Student: The target is an archaeal 6,7-dimethyl-8-ribityllumazine synthase: MRARIGVVVSELNSRVTERMLGSLLDQADRLKVEIRRVCKVPGLLDAPLVVKELLKMDEIDAVIVLGSIVKETSLEDYIFNQVISKLIDLSLHYEKPVSFGISGPGIYWSEGLSSLGAEEYAKMSLEAALNNLNLLGELRGR

The starting design is a minibinder of 82 residues: MSKEDILIKKIIEYGVYFMGSDPEFAKAFSSNLTAILYGLKLVKKGDEKAKEIVRKALKNIIEKAELEEAKEKFKEILEILN

The predicted pose of the binder on its target:
């Protein structure tokens, strides 16, 4: 069964997030995964409402959120934590995966993830979505 | 609040906390998150087969984590589940 993916992309720091979207679309093409919807939002705080609407659609199996945070203060860490927490709550409520391709210098400082470009985080978010869909199918099919 | 509801809250709280500082944890956590949370809802209803899938996913997160604190917190979660 071919996964049907919705994407929500933040326009804050759009030079980075447009490259992330391009990388995601390219990988989806290589993996024969359908990107059914792409929605652009002004910033990550605007994502939860749009993600909720996509999760309500029967033709959407999972949602990926793409964004880039430029950390200047601790406010950006707070925004990240609040958005991620709300997105996880939505994922649980609608019983569909929500994966995150969100980059920023304050989020991934370790040499491993911090050495990866924002584009690689977008690719990894697709892989996470597909893995969660597979595991969820295993739980439901048992 | 059920044991499974408590575990869901802890998993979200600790998972979000460690995602920013442990990249191997972040990868393993992201790859298993939906299944763990959905599986815990099934465990709440008495599904023992779902419990084994959740245990396996939690063990994978613990194994991949680099920070000892992340390993410790998720081992605590696994102990409560058992």
């Amino acid at each position: 069964m071919r996964a049907r993916i919705g994407v929500v992309v933040s326009e804050l720091n759009s030079r980075v997030t447009e490259r992330m979207l391009g990388s995601l679309l390219d990988q989806a093409d290589r993996l024969k995964v359908e990107i059914r919807r792409v929605c652009k939002v002004p910033g990550l705080l605007d994502a939860p409402l749009v993600v909720k609407e996509l999760l309500k659609m029967d033709e959407i199996d999972a949602v990926i959120v793409l964004g880039s945070i430029v950390k200047e203060t601790s406010l950006e860490d707070y925004i990240f934590n609040q958005v991620i927490s709300k997105l996880i709550d939505l994922s649980l409520h609608y019983e569909k995966p929500v994966s995150f391709g969100i980059s920023g210098p304050g989020i991934y400082w370790s040499e491993g993830l911090s050495s990866l470009g924002a584009e690689e985080y977008a690719k990894m978010s697709l892989e996470a979505a597909l893995n969660n869909l597979n595991l969820l199918g295993e739980l439901r099919g048992r | 609040m059920s044991k499974e509801d408590i575990l869901i809250k802890k998993i979200i709280e600790y998972g979000v906390y460690f995602m920013g500082s442990d990249p191997e944890f972040a990868k393993a956590f992201s790859s298993n998150l939906t299944a763990i949370l959905y599986g815990l809802k099934l465990v709440k209803k008495g599904d023992e087969k779902a419990k084994e899938i959740v245990r396996k996913a939690l063990k994978n997160i613990i194994e991949k984590a680099e920070l000892e604190e992340a390993k410790e917190k998720f081992k605590e979660i696994l102990e409560i589940l058992n």

How does it sit on the target?

Tutor: All the structures and outcomes here are computed, and none has been measured experimentally. The binder's second helix supplies most of the interface. Its S30, S31, L33 and T34 gather around the target's N131 and N132, while its A35, Y38 and L42 lie along the target's L135, L136 and L139. From the first helix, I12 meets the target's I88 and V16 meets N81. Binder K41 and D47 form salt bridges with the target's E95 and R142 respectively.

Student: What comes of the first round, S31N in the second helix?

Tutor: It is about as good a predicted binder as the start, which remains the running best. Serine rests against the target's N131 and shares a backbone hydrogen bond with it. Asparagine adds such a bond with N132 but loses the packing, which may be an even trade.

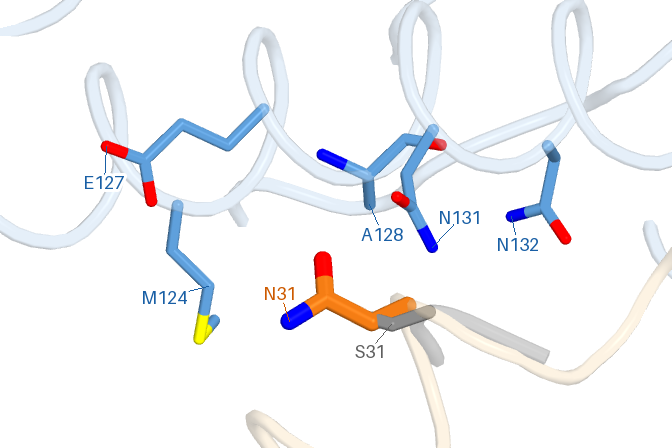
S31N is shown with the old side chain in gray, the new one in orange, and target residues including N131 and N132 in blue. These views use one predicted model apiece and draw its polar contacts as dashes; the text counts only contacts that most of the models share.

Student: What about I12G, in the first helix?

Tutor: That gives a poorer predicted binder. Isoleucine lies against the target's I88, and with glycine the binder has no reliable placement. Glycine probably costs both hydrophobic contact and helix stability.

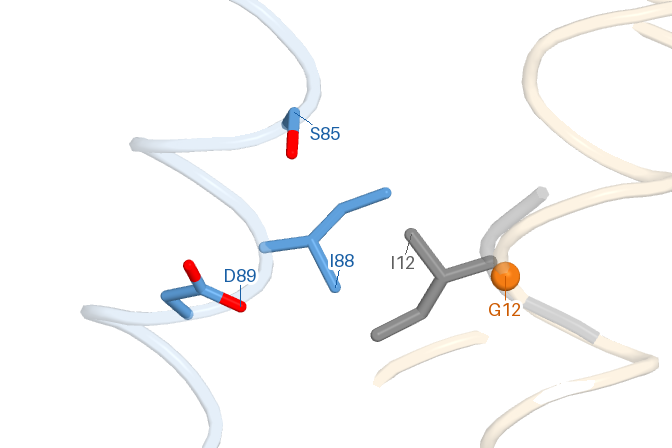
I12G is shown beside the target's S85, I88 and D89.

Student: And M19D, further along that helix?

Tutor: The predicted binder is poorer. Methionine only grazes the target's F100, I107 and Y108, yet aspartate leaves the docking uncertain. A charge may be costly beside these largely nonpolar side chains.

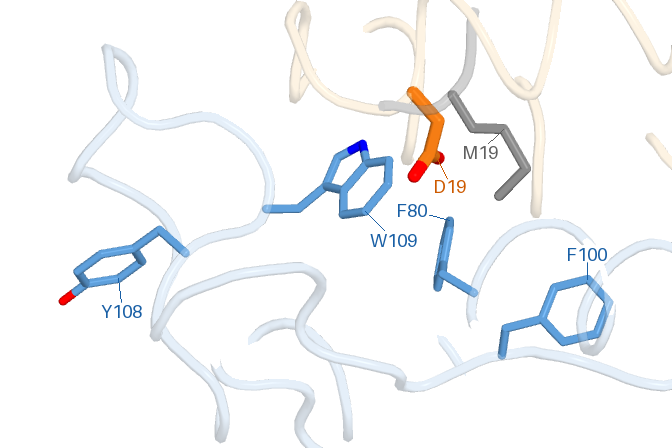
M19D appears with the target's F80, F100, Y108 and W109.

Student: How does S30N fare in the second helix?

Tutor: It makes a better predicted binder and becomes the running best. Asparagine keeps serine's backbone hydrogen bond with the target's N132, bonds to the backbone of F100, and packs against F100 and A128. The longer amide seems suited to reaching the polar backbone of that strand. Binder M19 also settles against the target's F80 and F100, and binder S31 against A128.

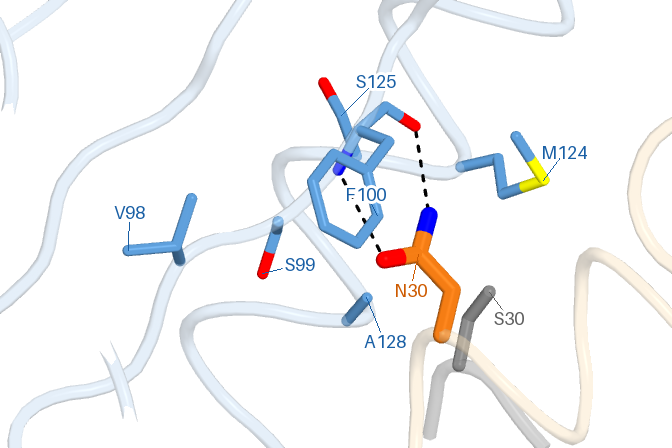
S30N is drawn among target residues including V98, F100 and A128.

Student: With N30 carried forward, what does A35I do in the same helix?

Tutor: The result is a far poorer predicted binder. Alanine sits against the target's L135, whereas isoleucine yields no dependable complex. There may be too little room for a branched side chain.

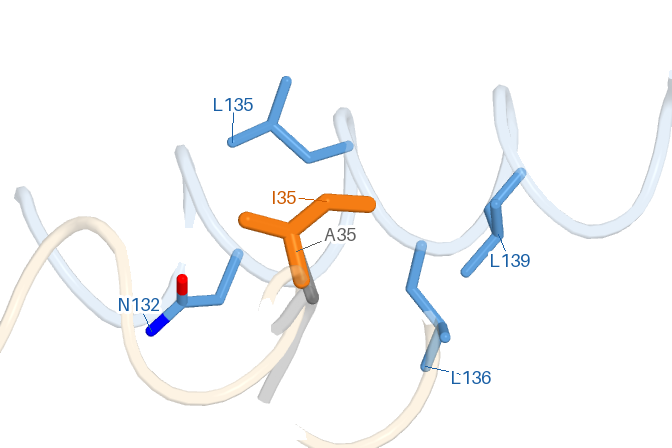
A35I is shown with the target's N132, L135, L136 and L139.

Student: And A35S at that position?

Tutor: This predicted binder is poorer, though the drop is smaller. Serine still meets the target's L135, but binder S31 loses its contact with A128. Alanine's methyl probably suits a leucine neighbour better than a hydroxyl does.

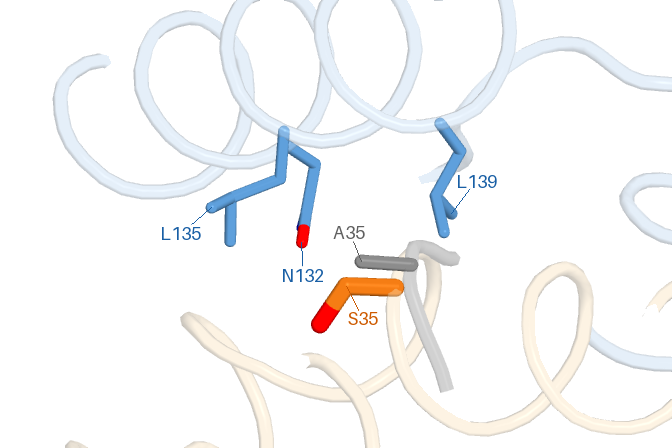
A35S appears beside the target's N132, L135 and L139.

Student: What happens with the adjacent swaps T34I+A35M?

Tutor: Together they give a much poorer predicted binder. Threonine touches the target's P97 and N132, and alanine touches L135, but the new pair leaves no convincing arrangement. Crowding is plausible, though neither swap can be blamed alone.

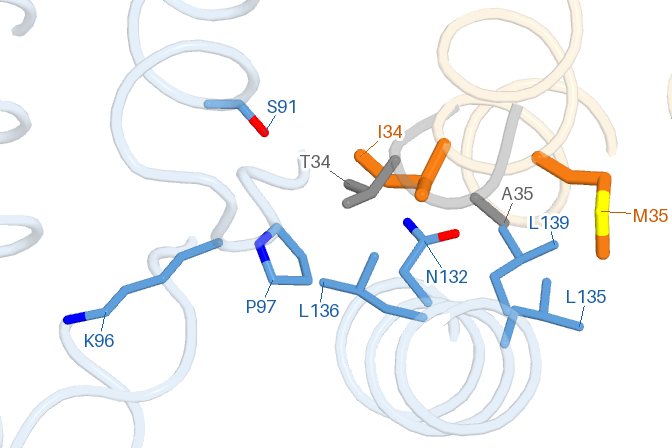
T34I+A35M is shown with target residues including P97, N132 and L135.

Student: How about Y38H, later in the second helix?

Tutor: It is a poorer predicted binder. Tyrosine spans the target's E95, L136, L139 and R140. Histidine gains L92 and a hydrogen bond to the S91 backbone but gives up L139 and R140, while binder L37 replaces K41 against the target's L92. The new bond apparently cannot make up for the larger ring's coverage.

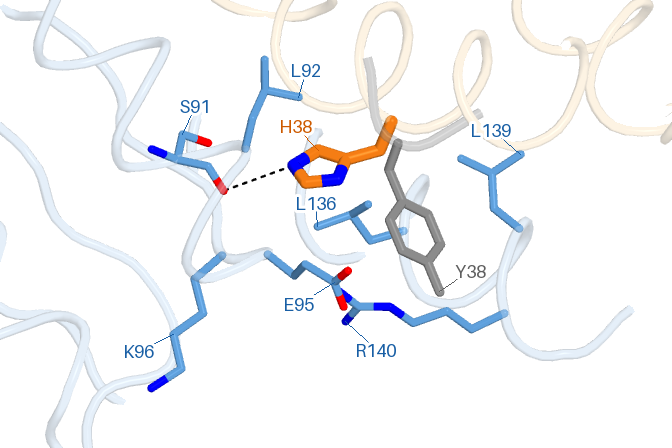
Y38H is drawn with target residues including S91, E95, L139 and R140.

Student: What does L33Q do in that helix?

Tutor: A better predicted binder results, and Q33 joins N30 in the running best. Leucine's contact with the target's I88 gives way to a hydrogen bond to the backbone of V98, and binder L37 comes against the target's L92. As at position 30, an amide seems to satisfy an available backbone group on the strand.

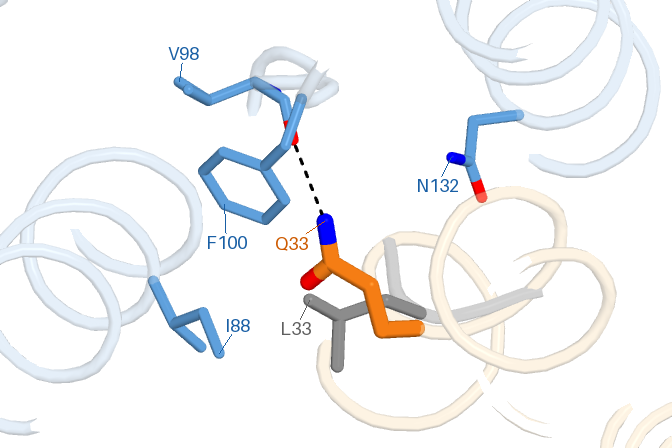
L33Q appears with the target's I88, V98, F100 and N132.

Student: What is the outcome of A35E on that design?

Tutor: It is a far poorer predicted binder. In place of alanine's fit against the target's L135, there is no trustworthy docking. Glutamate brings both bulk and charge to what looks like a tight, nonpolar spot.

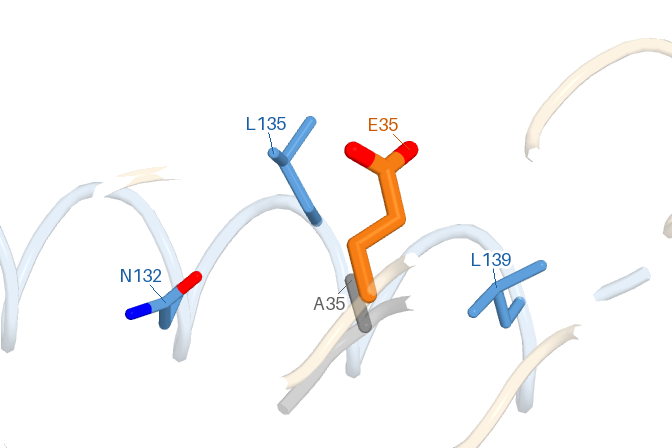
A35E is shown near the target's N132, L135 and L139.

Student: And K41W+D47Q, in the second helix and the loop after it?

Tutor: That round produces a much poorer predicted binder. Lysine lies on the target's L92 and pairs with E95, while aspartate pairs with R142. After the swaps, the binder's position is uncertain. Lost charges or tryptophan's bulk could be responsible, and the round cannot separate them.

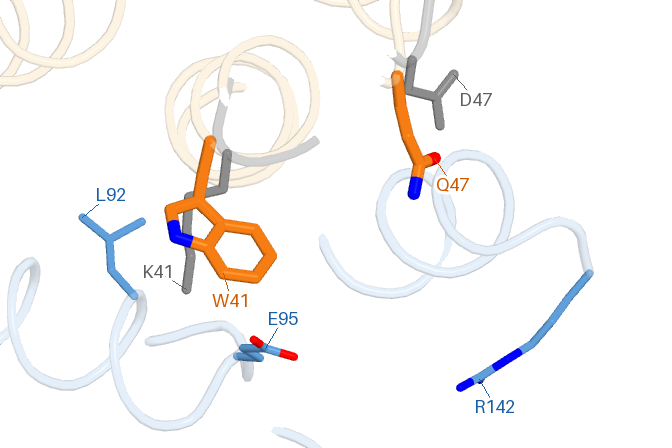
K41W+D47Q is drawn with the target's L92, E95 and R142.

Student: What about S31Y+T34Q, both in the second helix?

Tutor: The predicted binder is far poorer. Tyrosine loses serine's packing against the target's N131 but hydrogen bonds to E127. Glutamine keeps threonine's contacts with the target's P97, N132 and L136 and adds bonds with S91 and N132. Binder D47 loses its salt bridge to R142. These contacts don't readily explain so large a drop.

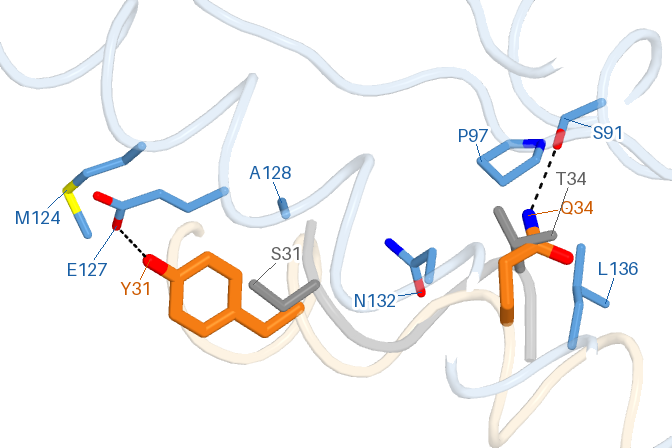
S31Y+T34Q appears with target residues including S91, P97, E127 and N132.

Student: How does G20K+N32Y turn out, with swaps in the first and second helices?

Tutor: It is a far better predicted binder, and both swaps enter the running best. Glycine hardly reaches the target's W109. Lysine forms a salt bridge with D77, hydrogen bonds to N81, lies against F80 and W109, and bonds backbone to backbone with S110. Its hydrocarbon stem suits aromatic rings, and its charged tip suits the acid.

At binder position 32, asparagine only brushes the target's N131, N132 and L135, whereas tyrosine rests on L135. Binder S31 and A35 gain backbone hydrogen bonds with the target's N132, while the salt bridge from binder D47 disappears. Since the swaps arrive together, the credit belongs to the pair.

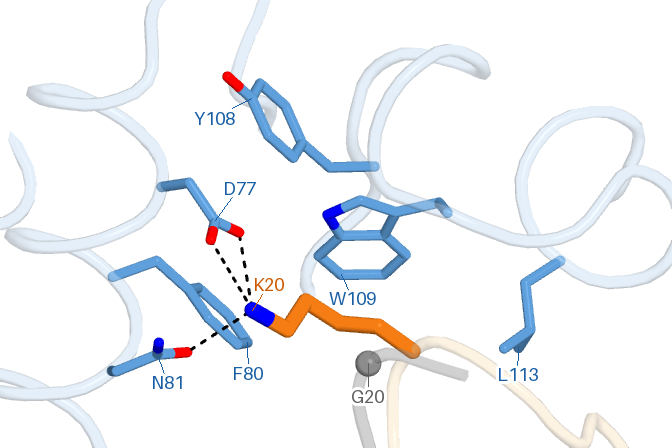
G20K is shown among target residues including D77, F80, N81 and W109.

Student: From there, what does T34D do in the second helix?

Tutor: It gives a poorer predicted binder. Aspartate adds hydrogen bonds to the target's S91, N132 and V98 backbone, but loses threonine's packing against L136. Binder K20 also loses its bond with S110, and binder S31 its packing against N131. Partly burying a charge may cost more than the new bonds return.

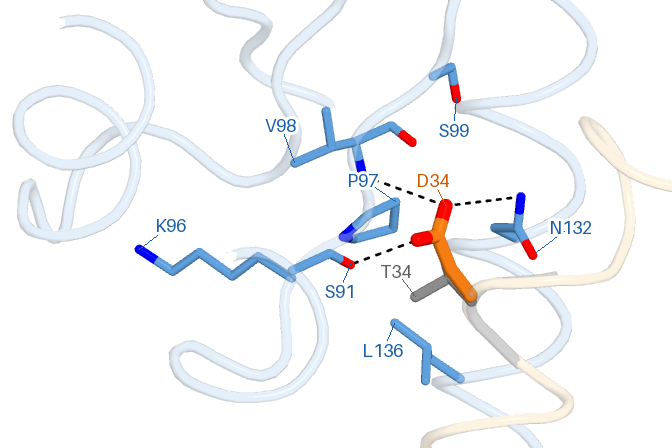
T34D is drawn with target residues including S91, V98, N132 and L136.

Student: And M19G, in the first helix?

Tutor: A much poorer predicted binder comes out. Methionine rests on the target's F100, while glycine makes no lasting contact. Next door, binder K20 loses the target's W109 and S110. Methionine probably supplies nonpolar contact and steadies this end of the helix, which would fit the aspartate result too.

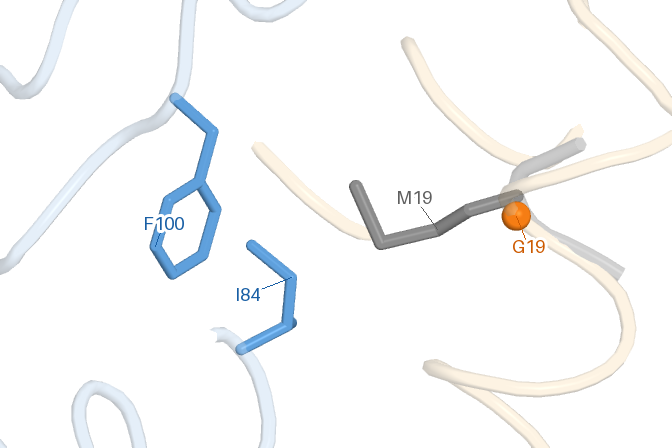
M19G appears beside the target's I84 and F100.

Student: What happens with the neighbouring swap, K20I?

Tutor: That is a far poorer predicted binder. Isoleucine touches the target's D77 and F80 and bonds backbone to backbone with I107, but lysine's salt bridge and its contacts with N81, W109 and S110 are gone. Binder P23 also leaves the target's G112 and L113. With binder Y32 still present, this suggests that lysine matters in its own right.

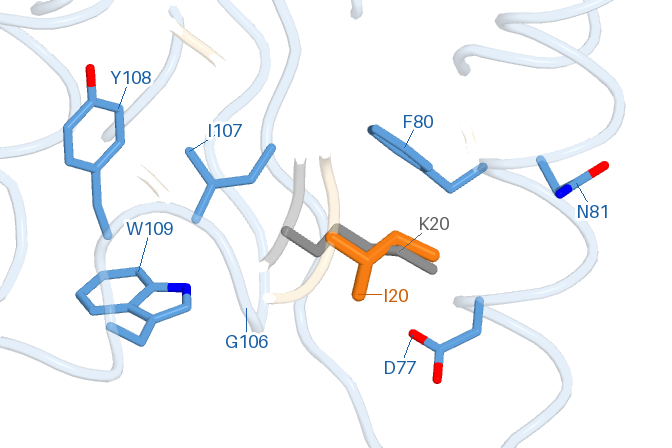
K20I is shown with target residues including D77, F80, I107 and W109.

Student: And N30F, in the second helix?

Tutor: The swap makes a much poorer predicted binder. Phenylalanine still meets the target's F100, but loses asparagine's bond to that residue's backbone and its contact with A128. Binder K20 also loses its salt bridge and its contacts with W109 and S110, so the ring may shift the binder.

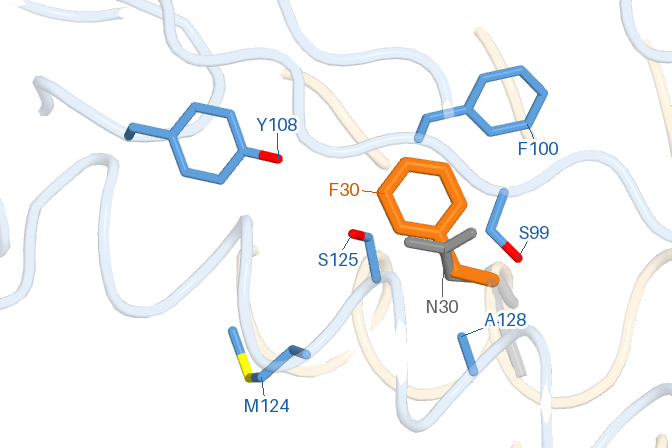
N30F is drawn among target residues including F100, M124 and A128.

Student: Which design is best overall?

Tutor: The one carrying G20K+S30N+N32Y+L33Q, a far better predicted binder than the start, with a confidently modelled interface: MSKEDILIKKIIEYGVYFMKSDPEFAKAFNSYQTAILYGLKLVKKGDEKAKEIVRKALKNIIEKAELEEAKEKFKEILEILN

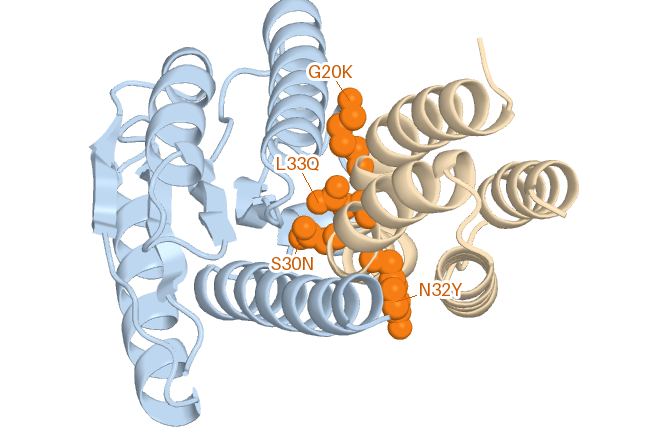
The whole final complex is shown with the target in pale blue, the binder in pale orange, and side chains that differ from the start as orange spheres.

Student: So what does this target want from a binder?

Tutor: The predictions favor amides at binder positions 30 and 33, where they can hydrogen bond to the target's strand backbone at F100 and V98. In the first helix, they favor hydrophobic side chains at 12 and 19, against the target's I88 and F100, and lysine at 20, reaching across F80 and W109 to D77.

Along the target's leucine-rich helix, they favor threonine at binder position 34, a small nonpolar alanine at 35 and a broad tyrosine ring at 38. Binder Y32 against the target's L135 and binder K41 paired with E95 belong to the best design, though neither is tested alone. The salt bridge from binder D47 appears dispensable.

They disfavor glycine at 12 or 19, acids at 19, 34 or 35, bulk or polarity at 35, and purely hydrophobic replacements at 20 or 30. Extra hydrogen bonds do not guarantee a better predicted binder, particularly when they come at the expense of packing against the target's leucines.